# Editing an antibody Fv against chorismate mutase

The target is chorismate mutase from Methanomassiliicoccales.

Target sequence: MDLETLREEIRKKDSMIIELIAERTALAEEIAKVKIETNEPLRDLEVEKKVITRYIDEGVSKGLSADTMKTVASALITEAVESESRLMNEDSGNLPAIGNADRQHLADDDK

Starting Fv, numbered sequentially along each chain: VH: EVQLQQSGTVLARPGASVKMSCEASGYISSYDAIHWVKQRPGQGLEWIGAILPGNGYTSYIQKFKGKAKLTAVTSTTSVYMELSSLTNEDSAVYYCTLFDYTELGNYWGQGTLVTVSA VL: EIVLTQSPVTLSVTPGDSVSLSCRASRDVSDFVHWFQQTSHESPRLLIKYASTLESGIPSRFSGSGSGTDFTLSINSVETEDFGMYFCQQVLDYPRTFGGGTKLEIK

Backbone model:
Amino acid sequence: MDLETLREEIRKKDSMIIELIAERTALAEEIAKVKIETNEPLRDLEVEKKVITRYIDEGVSKGLSADTMKTVASALITEAVESESRLMNEDSGNLPAIGNADRQHLADDDK
Amino acid sequence: EVQLQQSGTVLARPGASVKMSCEASGYISSYDAIHWVKQRPGQGLEWIGAILPGNGYTSYIQKFKGKAKLTAVTSTTSVYMELSSLTNEDSAVYYCTLFDYTELGNYWGQGTLVTVSA
Amino acid sequence: EIVLTQSPVTLSVTPGDSVSLSCRASRDVSDFVHWFQQTSHESPRLLIKYASTLESGIPSRFSGSGSGTDFTLSINSVETEDFGMYFCQQVLDYPRTFGGGTKLEIK
């Protein structure tokens, strides 16, 4: 397989990864809606640690670096938190904004 | 709730091998690693290695590569550690431990005492 | 592999004293450090997870702090059941590693 063919395969993988990130983020938004309906906190730092730890352990078992997996998981959590915050502000126009800088914690559950 | 039950005390001669077990009662996920820890009398804790029972992936600290071998059966309820070429330095208590990432609980077996003597 | 250095090696105190135990990592491990207690001939017990989160059932006199490379376990008003060994462990990377331990003993 030549270099251009390998590069094409990577581009295909990148598209799949981007789609999965979008799907994961949409699920995080659905979870946030459920938490609002049940009056549960949106941010759960213990769950964020679960997600990061899972990425590290599963990634290392597949030959990936722990530092890289921690970074990837953290980025996915950040994307989910930002999307949930944007959604909350748009849907709850009469509620105080939650995207204040003091709320820098990642909001997440088992995603 | 998880409980870890380890096999009984082992008396062994130098140069022999021993195989000890760690059996989980209760559910463990394919993402929960079973870790093994050595403690010689009056000494600290040494991490030996870990196994993911779901896929058999293993990791060892360098000191124990070639000394310890971790295996699991297909049922994922039992994990084994084999120590080879035993010397007096291998006389210790060996623990298995699990950190349950779902509930963030931590569980330890009761320990297996290995005594190596002529 | 990530080296954890605990200090002091031994800490002699009277019940009622407040103490701090140190754990230093050879590289940034974020807050991926656990603290364990081991009292006479029993399996270790988790006290603090992820540097600062108290494990369920552990008395509130125990607390943890730190991130990056420097971590502290604090015991406010030591009780007689607290004497024993304390170990830190990094859980960021494989191989996992423990510190050498701190012995908390009665003066």
């Amino acid at each position: 397989m030549d270099l251009e063919t390998l590069r094409e395969e990577i581009r295909k993988k990148d598209s799949m990864i981007i789609e999965l990130i979008a799907e994961r983020t949409a699920l995080a938004e659905e979870i946030a809606k459920v938490k609002i309906e049940t009056n549960e906190p949106l941010r759960d730092l213990e769950v964020e640690k679960k997600v990061i730890t899972r990425y590290i352990d599963e990634g290392v078992s597949k030959g990936l670096s722990a530092d890289t997996m921690k970074t990837v998981a953290s980025a996915l959590i950040t994307e989910a938190v930002e999307s949930e915050s944007r959604l909350m502000n748009e849907d709850s126009g009469n509620l105080p904004a939650i995207g204040n800088a003091d709320r820098q914690h990642l909001a997440d559950d088992d995603k | 709730e998880v409980q870890l039950q380890q096999s009984g005390t082992v008396l062994a001669r130098p140069g022999a091998s021993v195989k000890m077990s760690c059996e989980a009662s209760g559910y463990i996920s394919s993402y929960d690693a079973i870790h093994w820890v050595k403690q010689r009398p009056g000494q600290g804790l040494e991490w030996i290695g870990a196994i993911l029972p779901g896929n058999g992936y293993t990791s060892y600290i360098q000191k124990f590569k070639g000394k310890a071998k971790l295996t699991a059966v297909t049922s994922t309820t039992s994990v084994y550690m084999e120590l080879s070429s035993l010397t007096n330095e291998d006389s210790a208590v060996y623990y298995c431990t699990l950190f349950d990432y779902t509930e963030l609980g931590n569980y330890w077996g009761q320990g297996t005492l290995v005594t190596v003597s002529a | 592999e990530i080296v954890l250095t605990q200090s002091p090696v031994t800490l002699s105190v009277t019940p009622g004293d407040s103490v701090s135990l140190s754990c230093r990592a050879s590289r940034d491990v974020s807050d991926f450090v656990h603290w364990f207690q081991q009292t006479s001939h029993e399996s270790p017990r988790l006290l603090i997870k992820y540097a600062s989160t108290l494990e369920s059932g552990i008395p509130s006199r125990f607390s943890g702090s730190g991130s990056g490379t420097d971590f502290t376990l604090s015991i406010n008003s030591v009780e007689t059941e607290d004497f024993g060994m304390y170990f830190c462990q990094q859980v960021l990377d494989y191989p996992r590693t423990f510190g050498g331990g701190t012995k908390l003993e009665i003066k």

All structures and outcomes here come from computation, not from experiment.

## CDR-H2, CDR-H1 and CDR-L2

Step 1 makes heavy-chain Y57R, where the tyrosine rests against target Val60 and Ser61. Given Y57R, the variant is expected to fall short of its parent, the starting design, in binding. No reliable pose emerges, and the edit is dropped. A positive charge may be unwelcome near target Lys62.

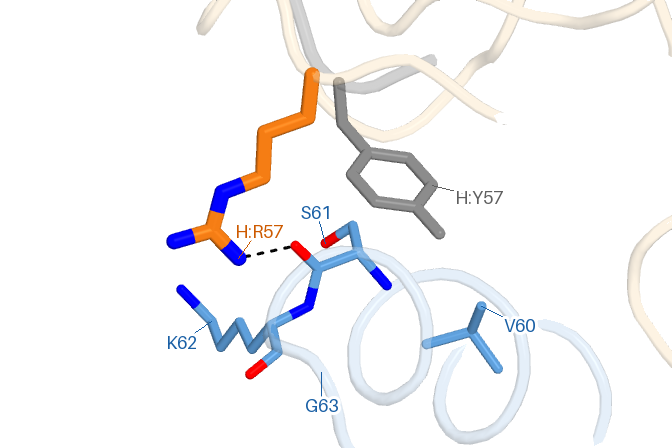
Heavy-chain Y57R beside target Val60, Ser61, Lys62 and Gly63, with the old side chain gray, the new one orange and target residues blue. Here and below, any dashes link polar atoms that lie close in one sampled model; the text goes by what most predictions agree on, which may be fewer bonds.

Step 2 makes heavy-chain L52F, where the leucine only grazes target Asp57 and Ser61. This edit is expected to strengthen the complex. Phe52 packs against both residues, probably because its ring spans a gap that leucine leaves open. The variant becomes the parent.

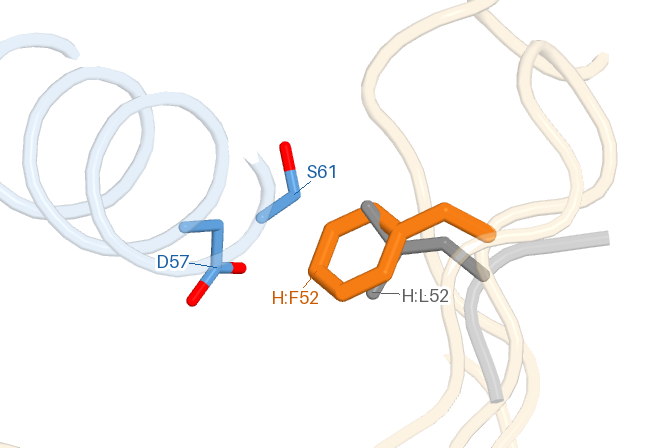
Heavy-chain L52F with target Asp57 and Ser61.

Step 3 pairs heavy-chain Y31E with light-chain Y50H. Tyr31 lies against target Arg54 and Glu58, while Tyr50 contacts target Lys49 and hydrogen-bonds to Thr53. The substitutions are roughly neutral for predicted affinity. Glu31 touches only the like-charged Glu58, and His50 keeps Lys49 but loses the hydrogen bond. The contacts do not explain why this costs so little. The parent stays.

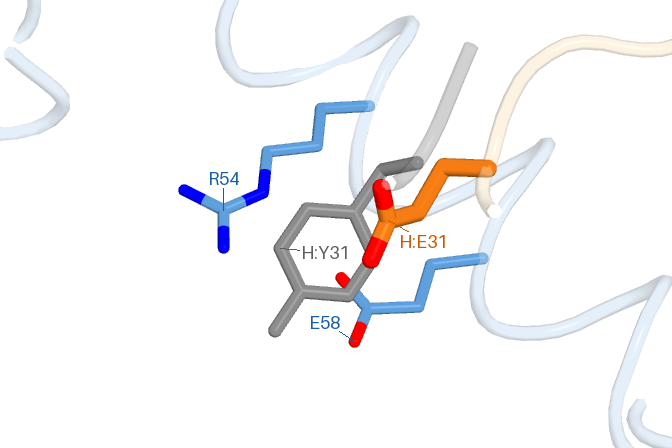
Heavy-chain Y31E with target Arg54 and Glu58.

## Around target Asp57 and Val60

Step 4 combines light-chain Y94H and R96N. Tyr94 touches target Asp57 and Val60 and hydrogen-bonds to the aspartate, with which Arg96 forms a salt bridge. Consider this pair, which greatly worsens modelled binding. The complex has no dependable pose, and both edits are discarded. Changing two partners of Asp57 at once may leave its charge poorly satisfied.

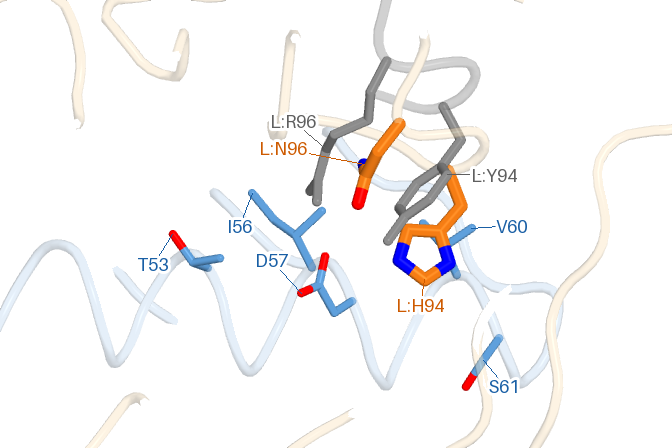
Light-chain Y94H and R96N with target Thr53, Ile56, Asp57, Val60 and Ser61.

Step 5 joins heavy-chain F52Y to light-chain Y50H. Phe52 sits on target Asp57 and Ser61, and Tyr50 engages target Lys49 and Thr53. On this prediction, the edits would make binding much weaker. The pose is uncertain, and neither is kept. Since Y50H was tolerated in step 3, the added hydroxyl at position 52 is the likelier problem, though it is not tested alone.

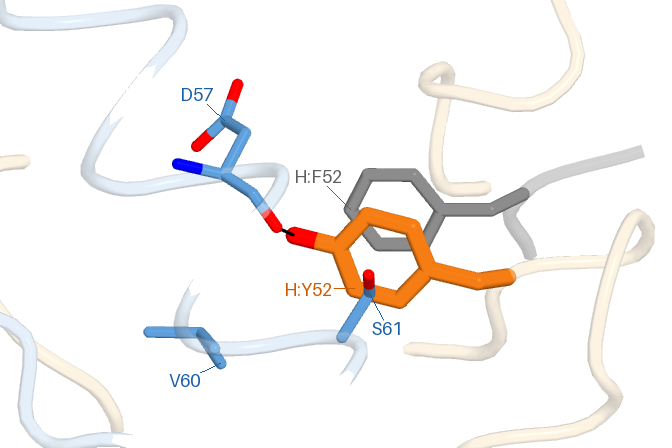
Heavy-chain F52Y with target Asp57, Val60 and Ser61.

Step 6 makes heavy-chain Y57S. In the parent, Tyr57 covers target Val60 and Ser61 and hydrogen-bonds to the Val60 backbone. Predicted binding with Y57S holds about level. The serine retains only Ser61, but heavy-chain Phe52 now reaches Val60, perhaps making the tyrosine ring dispensable. The parent is unchanged.

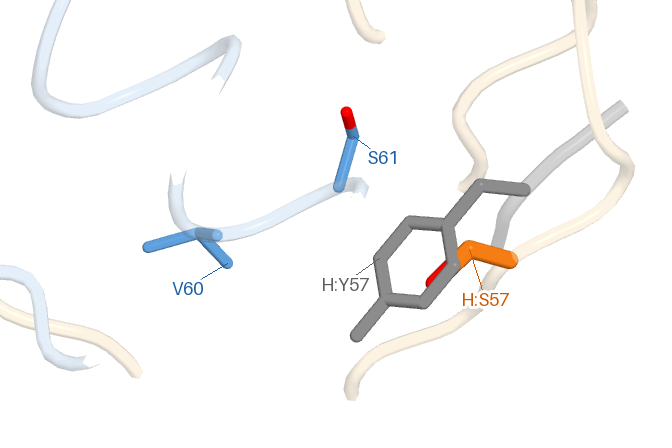
Heavy-chain Y57S with target Val60 and Ser61.

## The light-chain loops and the edge of CDR-H2

Step 7 makes light-chain T53I and Y94I. Thr53 just brushes target Glu46, while Tyr94 contacts target Asp57 and Val60. Given these edits, the variant is expected to surpass the parent in binding. Ile53 packs against Glu46, and Ile94 keeps Val60 while giving up the hydrogen bond to Asp57. Added nonpolar packing may outweigh that loss, but the credit cannot be divided. Both edits carry forward.

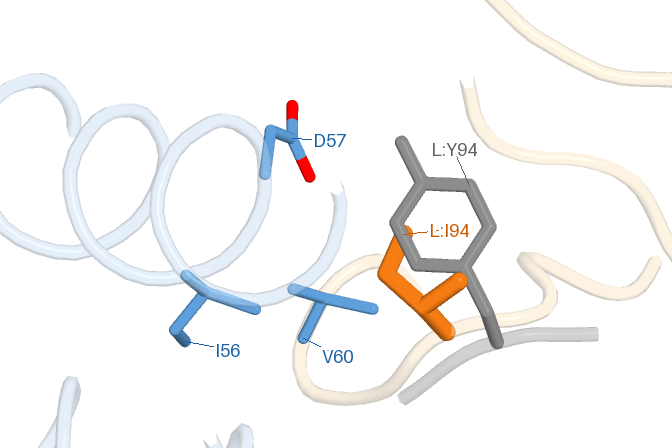
Light-chain Y94I with target Ile56, Asp57 and Val60.

Step 8 pairs heavy-chain T58R with light-chain L92A. Thr58 hardly meets target Ser61, and Leu92 leans on target Lys70. The pair is expected to weaken the complex. Arg58 adds no real contact, while Ala92 loses Lys70 and only skims target Ile56 and Ala66. Alanine is plausibly too short to cover the lysine's hydrocarbon stem. Neither edit is retained.

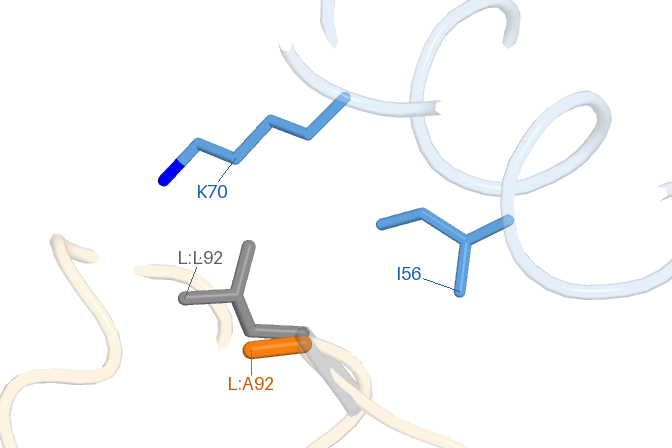
Light-chain L92A with target Ile56 and Lys70.

Step 9 makes heavy-chain Y57G and light-chain S30E. Tyr57 now lies against target Ser61 and Lys62, while Ser30 has no lasting contact. The substitutions enhance predicted affinity. Gly57 scarcely touches Ser61, but Glu30 forms a salt bridge with target Lys70. That charge pair is the likelier source of the gain, since shrinking position 57 was neutral in step 6. This variant becomes the parent.

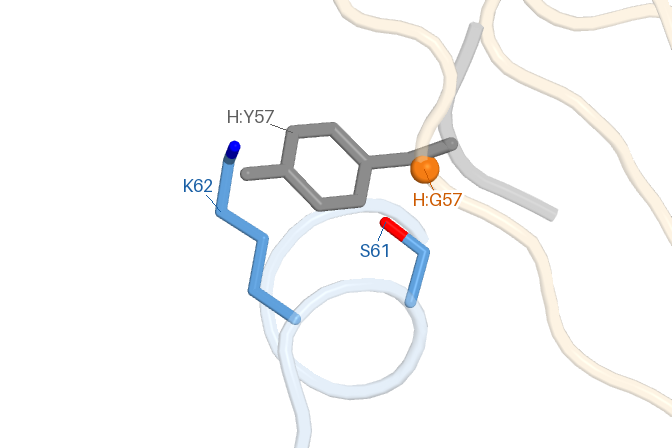
Heavy-chain Y57G with target Ser61 and Lys62.

## CDR-H1 and contacts along the target helix

Step 10 makes heavy-chain I28T and A33S, neither at a position in steady contact with the target. Consider these edits, which tend to leave modelled binding alone. Thr28 stays out of contact and Ser33 only grazes target Asp57, so the new hydroxyls apparently add little. The parent stays.

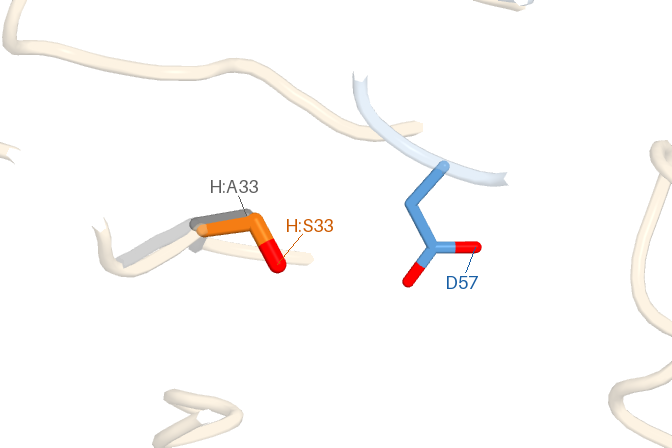
Heavy-chain A33S with target Asp57.

Step 11 combines heavy-chain H35D and N55Q. His35 lightly touches target Asp57, and Asn55 hydrogen-bonds to target Glu58. On this prediction, the pair would make binding far weaker. No trustworthy pose results, and both are dropped. Asp35 may repel Asp57, or the longer glutamine may misplace the hydrogen bond.

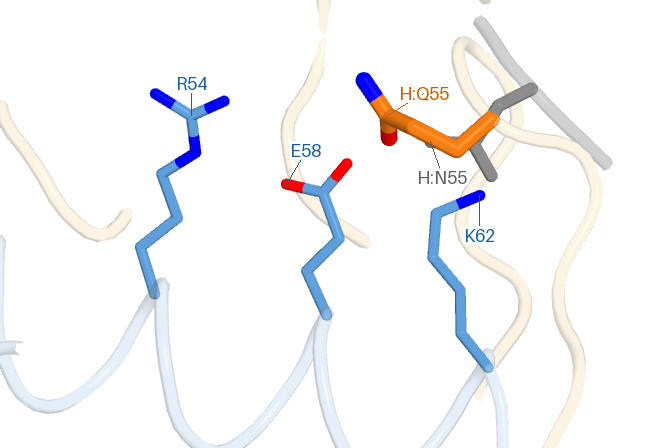
Heavy-chain N55Q, laid onto the parent's pose, with target Arg54, Glu58 and Lys62.

Step 12 makes light-chain I94L, where the isoleucine packs against target Val60. Predicted binding with I94L worsens. Leucine still reaches Val60, while heavy-chain Glu103 comes near the like-charged target Asp44. The local contacts do not explain the loss, though isoleucine's branching may fit better. Ile94 remains.

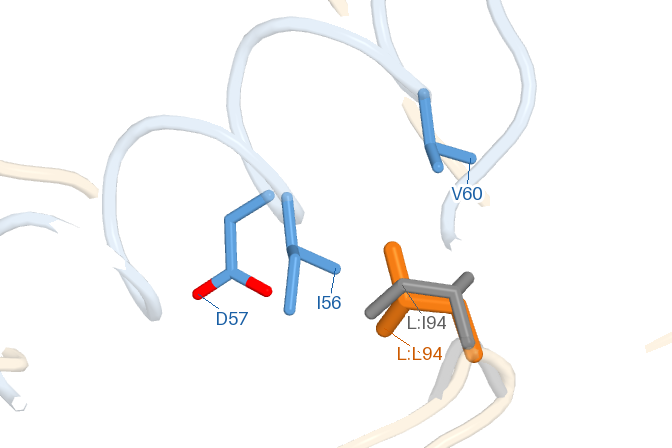
Light-chain I94L with target Ile56, Asp57 and Val60.

Step 13 pairs heavy-chain T58V with light-chain Y50N. Thr58 skims target Val60 and Ser61. Tyr50 lies across target Lys49 and Lys50, hydrogen-bonding to Thr53 and the Lys49 backbone. Given these edits, the variant is expected to fall far short of the parent in binding. Val58 gains a backbone hydrogen bond with Ser61, but Asn50 keeps only the packing on Lys49. With histidine tolerated in step 3, this suggests that a ring matters at position 50. Both edits are discarded.

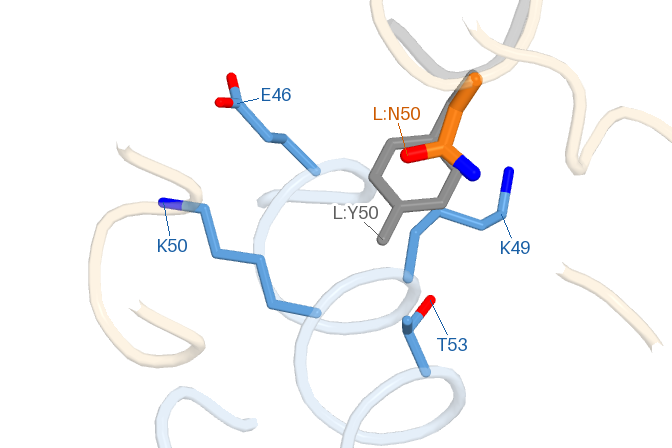
Light-chain Y50N with target Glu46, Lys49, Lys50 and Thr53.

## CDR-H3 and the centre of the site

Step 14 makes heavy-chain Y101E and light-chain D31S. Tyr101 covers target Thr53, Arg54 and Asp57 and hydrogen-bonds to the aspartate, while Asp31 forms a salt bridge with target Lys49. The pair is expected to weaken the complex sharply. Glu101 retains only Arg54, Ser31 offers Lys49 just a hydrogen bond, and heavy-chain Phe99 loses target Thr53. Losing both aromatic cover and a charge pair probably explains the drop. The parent stays.

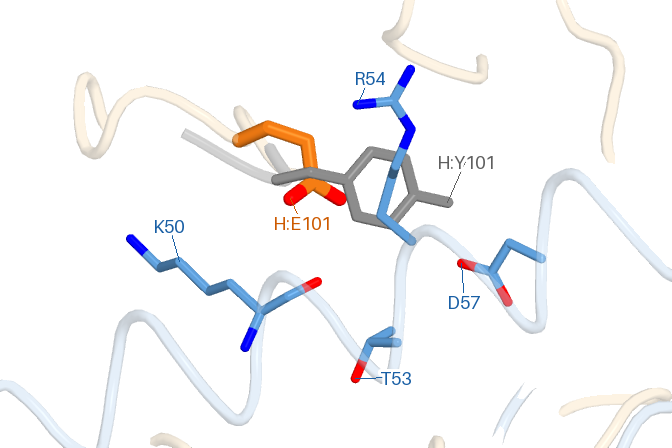
Heavy-chain Y101E with target Lys50, Thr53, Arg54 and Asp57.

Step 15 replaces the same tyrosine and aspartate, with their contacts intact in the parent, through heavy-chain Y101S and light-chain D31N. The substitutions greatly reduce predicted affinity. Ser101 only brushes target Lys50 and Arg54, while Asn31 touches and hydrogen-bonds to Lys49 without a salt bridge. No acid is introduced here, so what is removed seems to matter in both steps, although neither separates the positions. These edits are dropped too.

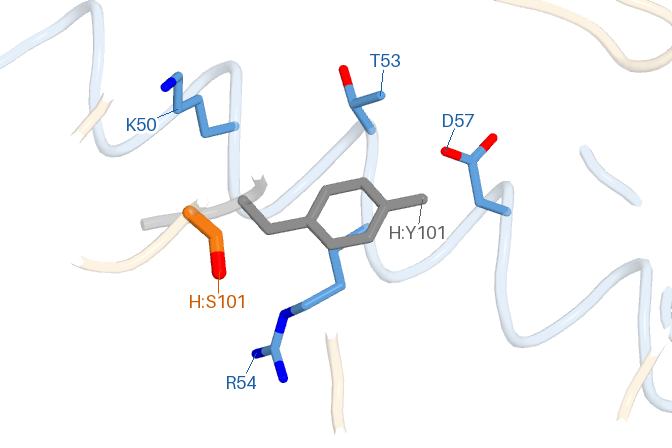
Heavy-chain Y101S with target Lys50, Thr53, Arg54 and Asp57.

Step 16 joins heavy-chain F52M to light-chain R96F. Phe52 rests on target Asp57, Glu58 and Ser61, and Arg96 pairs with Asp57. Consider this combination, which worsens modelled binding. Met52 keeps only Glu58. Phe96 packs against target Thr53, Ile56 and Asp57, and heavy-chain His35 gains a hydrogen bond to Asp57. These gains seem not to repay the lost ring and salt bridge, and the parent stands.

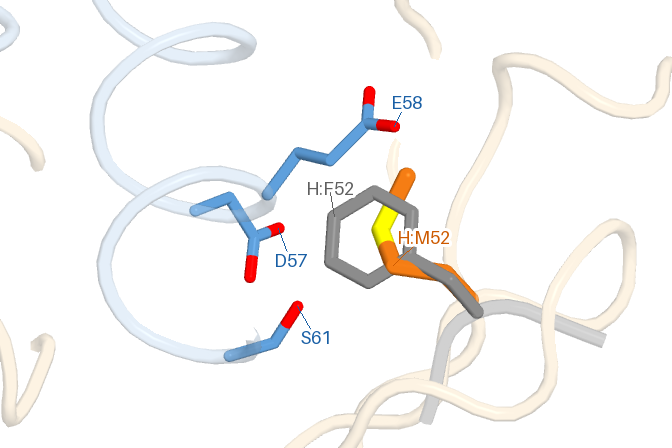
Heavy-chain F52M with target Asp57, Glu58 and Ser61.

## What the target wants

The best design comes from step 9 and carries heavy-chain L52F and Y57G with light-chain S30E, T53I and Y94I. It is predicted to bind far better than the start, with a confidently modelled interface.

Its sequence: VH: EVQLQQSGTVLARPGASVKMSCEASGYISSYDAIHWVKQRPGQGLEWIGAIFPGNGGTSYIQKFKGKAKLTAVTSTTSVYMELSSLTNEDSAVYYCTLFDYTELGNYWGQGTLVTVSA VL: EIVLTQSPVTLSVTPGDSVSLSCRASRDVEDFVHWFQQTSHESPRLLIKYASILESGIPSRFSGSGSGTDFTLSINSVETEDFGMYFCQQVLDIPRTFGGGTKLEIK

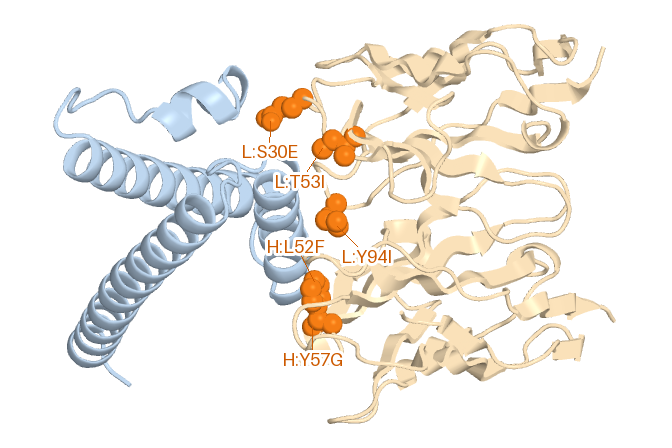
The whole final complex, with the target pale blue, the binder pale orange and side chains that differ from the start as orange spheres.

The predictions favor aromatic rings laid along the target helix: heavy-chain Phe52 over Asp57, Glu58 and Ser61, heavy-chain Tyr101 over Thr53, Arg54 and Asp57, and light-chain Tyr50 over Lys49 and Lys50. They also favor complementary charges, with light-chain Arg96, Asp31 and Glu30 facing target Asp57, Lys49 and Lys70, respectively. Around these, light-chain Ile53, Leu92 and Ile94 supply nonpolar packing on target Glu46, Lys70 and Val60, and heavy-chain Asn55 hydrogen-bonds to target Glu58. Heavy-chain position 57 can be small.

Single edits argue against arginine at heavy-chain 57 and leucine at light-chain 94. Paired edits, which assign blame less surely, argue against removing the central rings, neutralizing light-chain Asp31 or Arg96, shortening light-chain Leu92, and placing tyrosine at heavy-chain 52 or an acid at heavy-chain 35.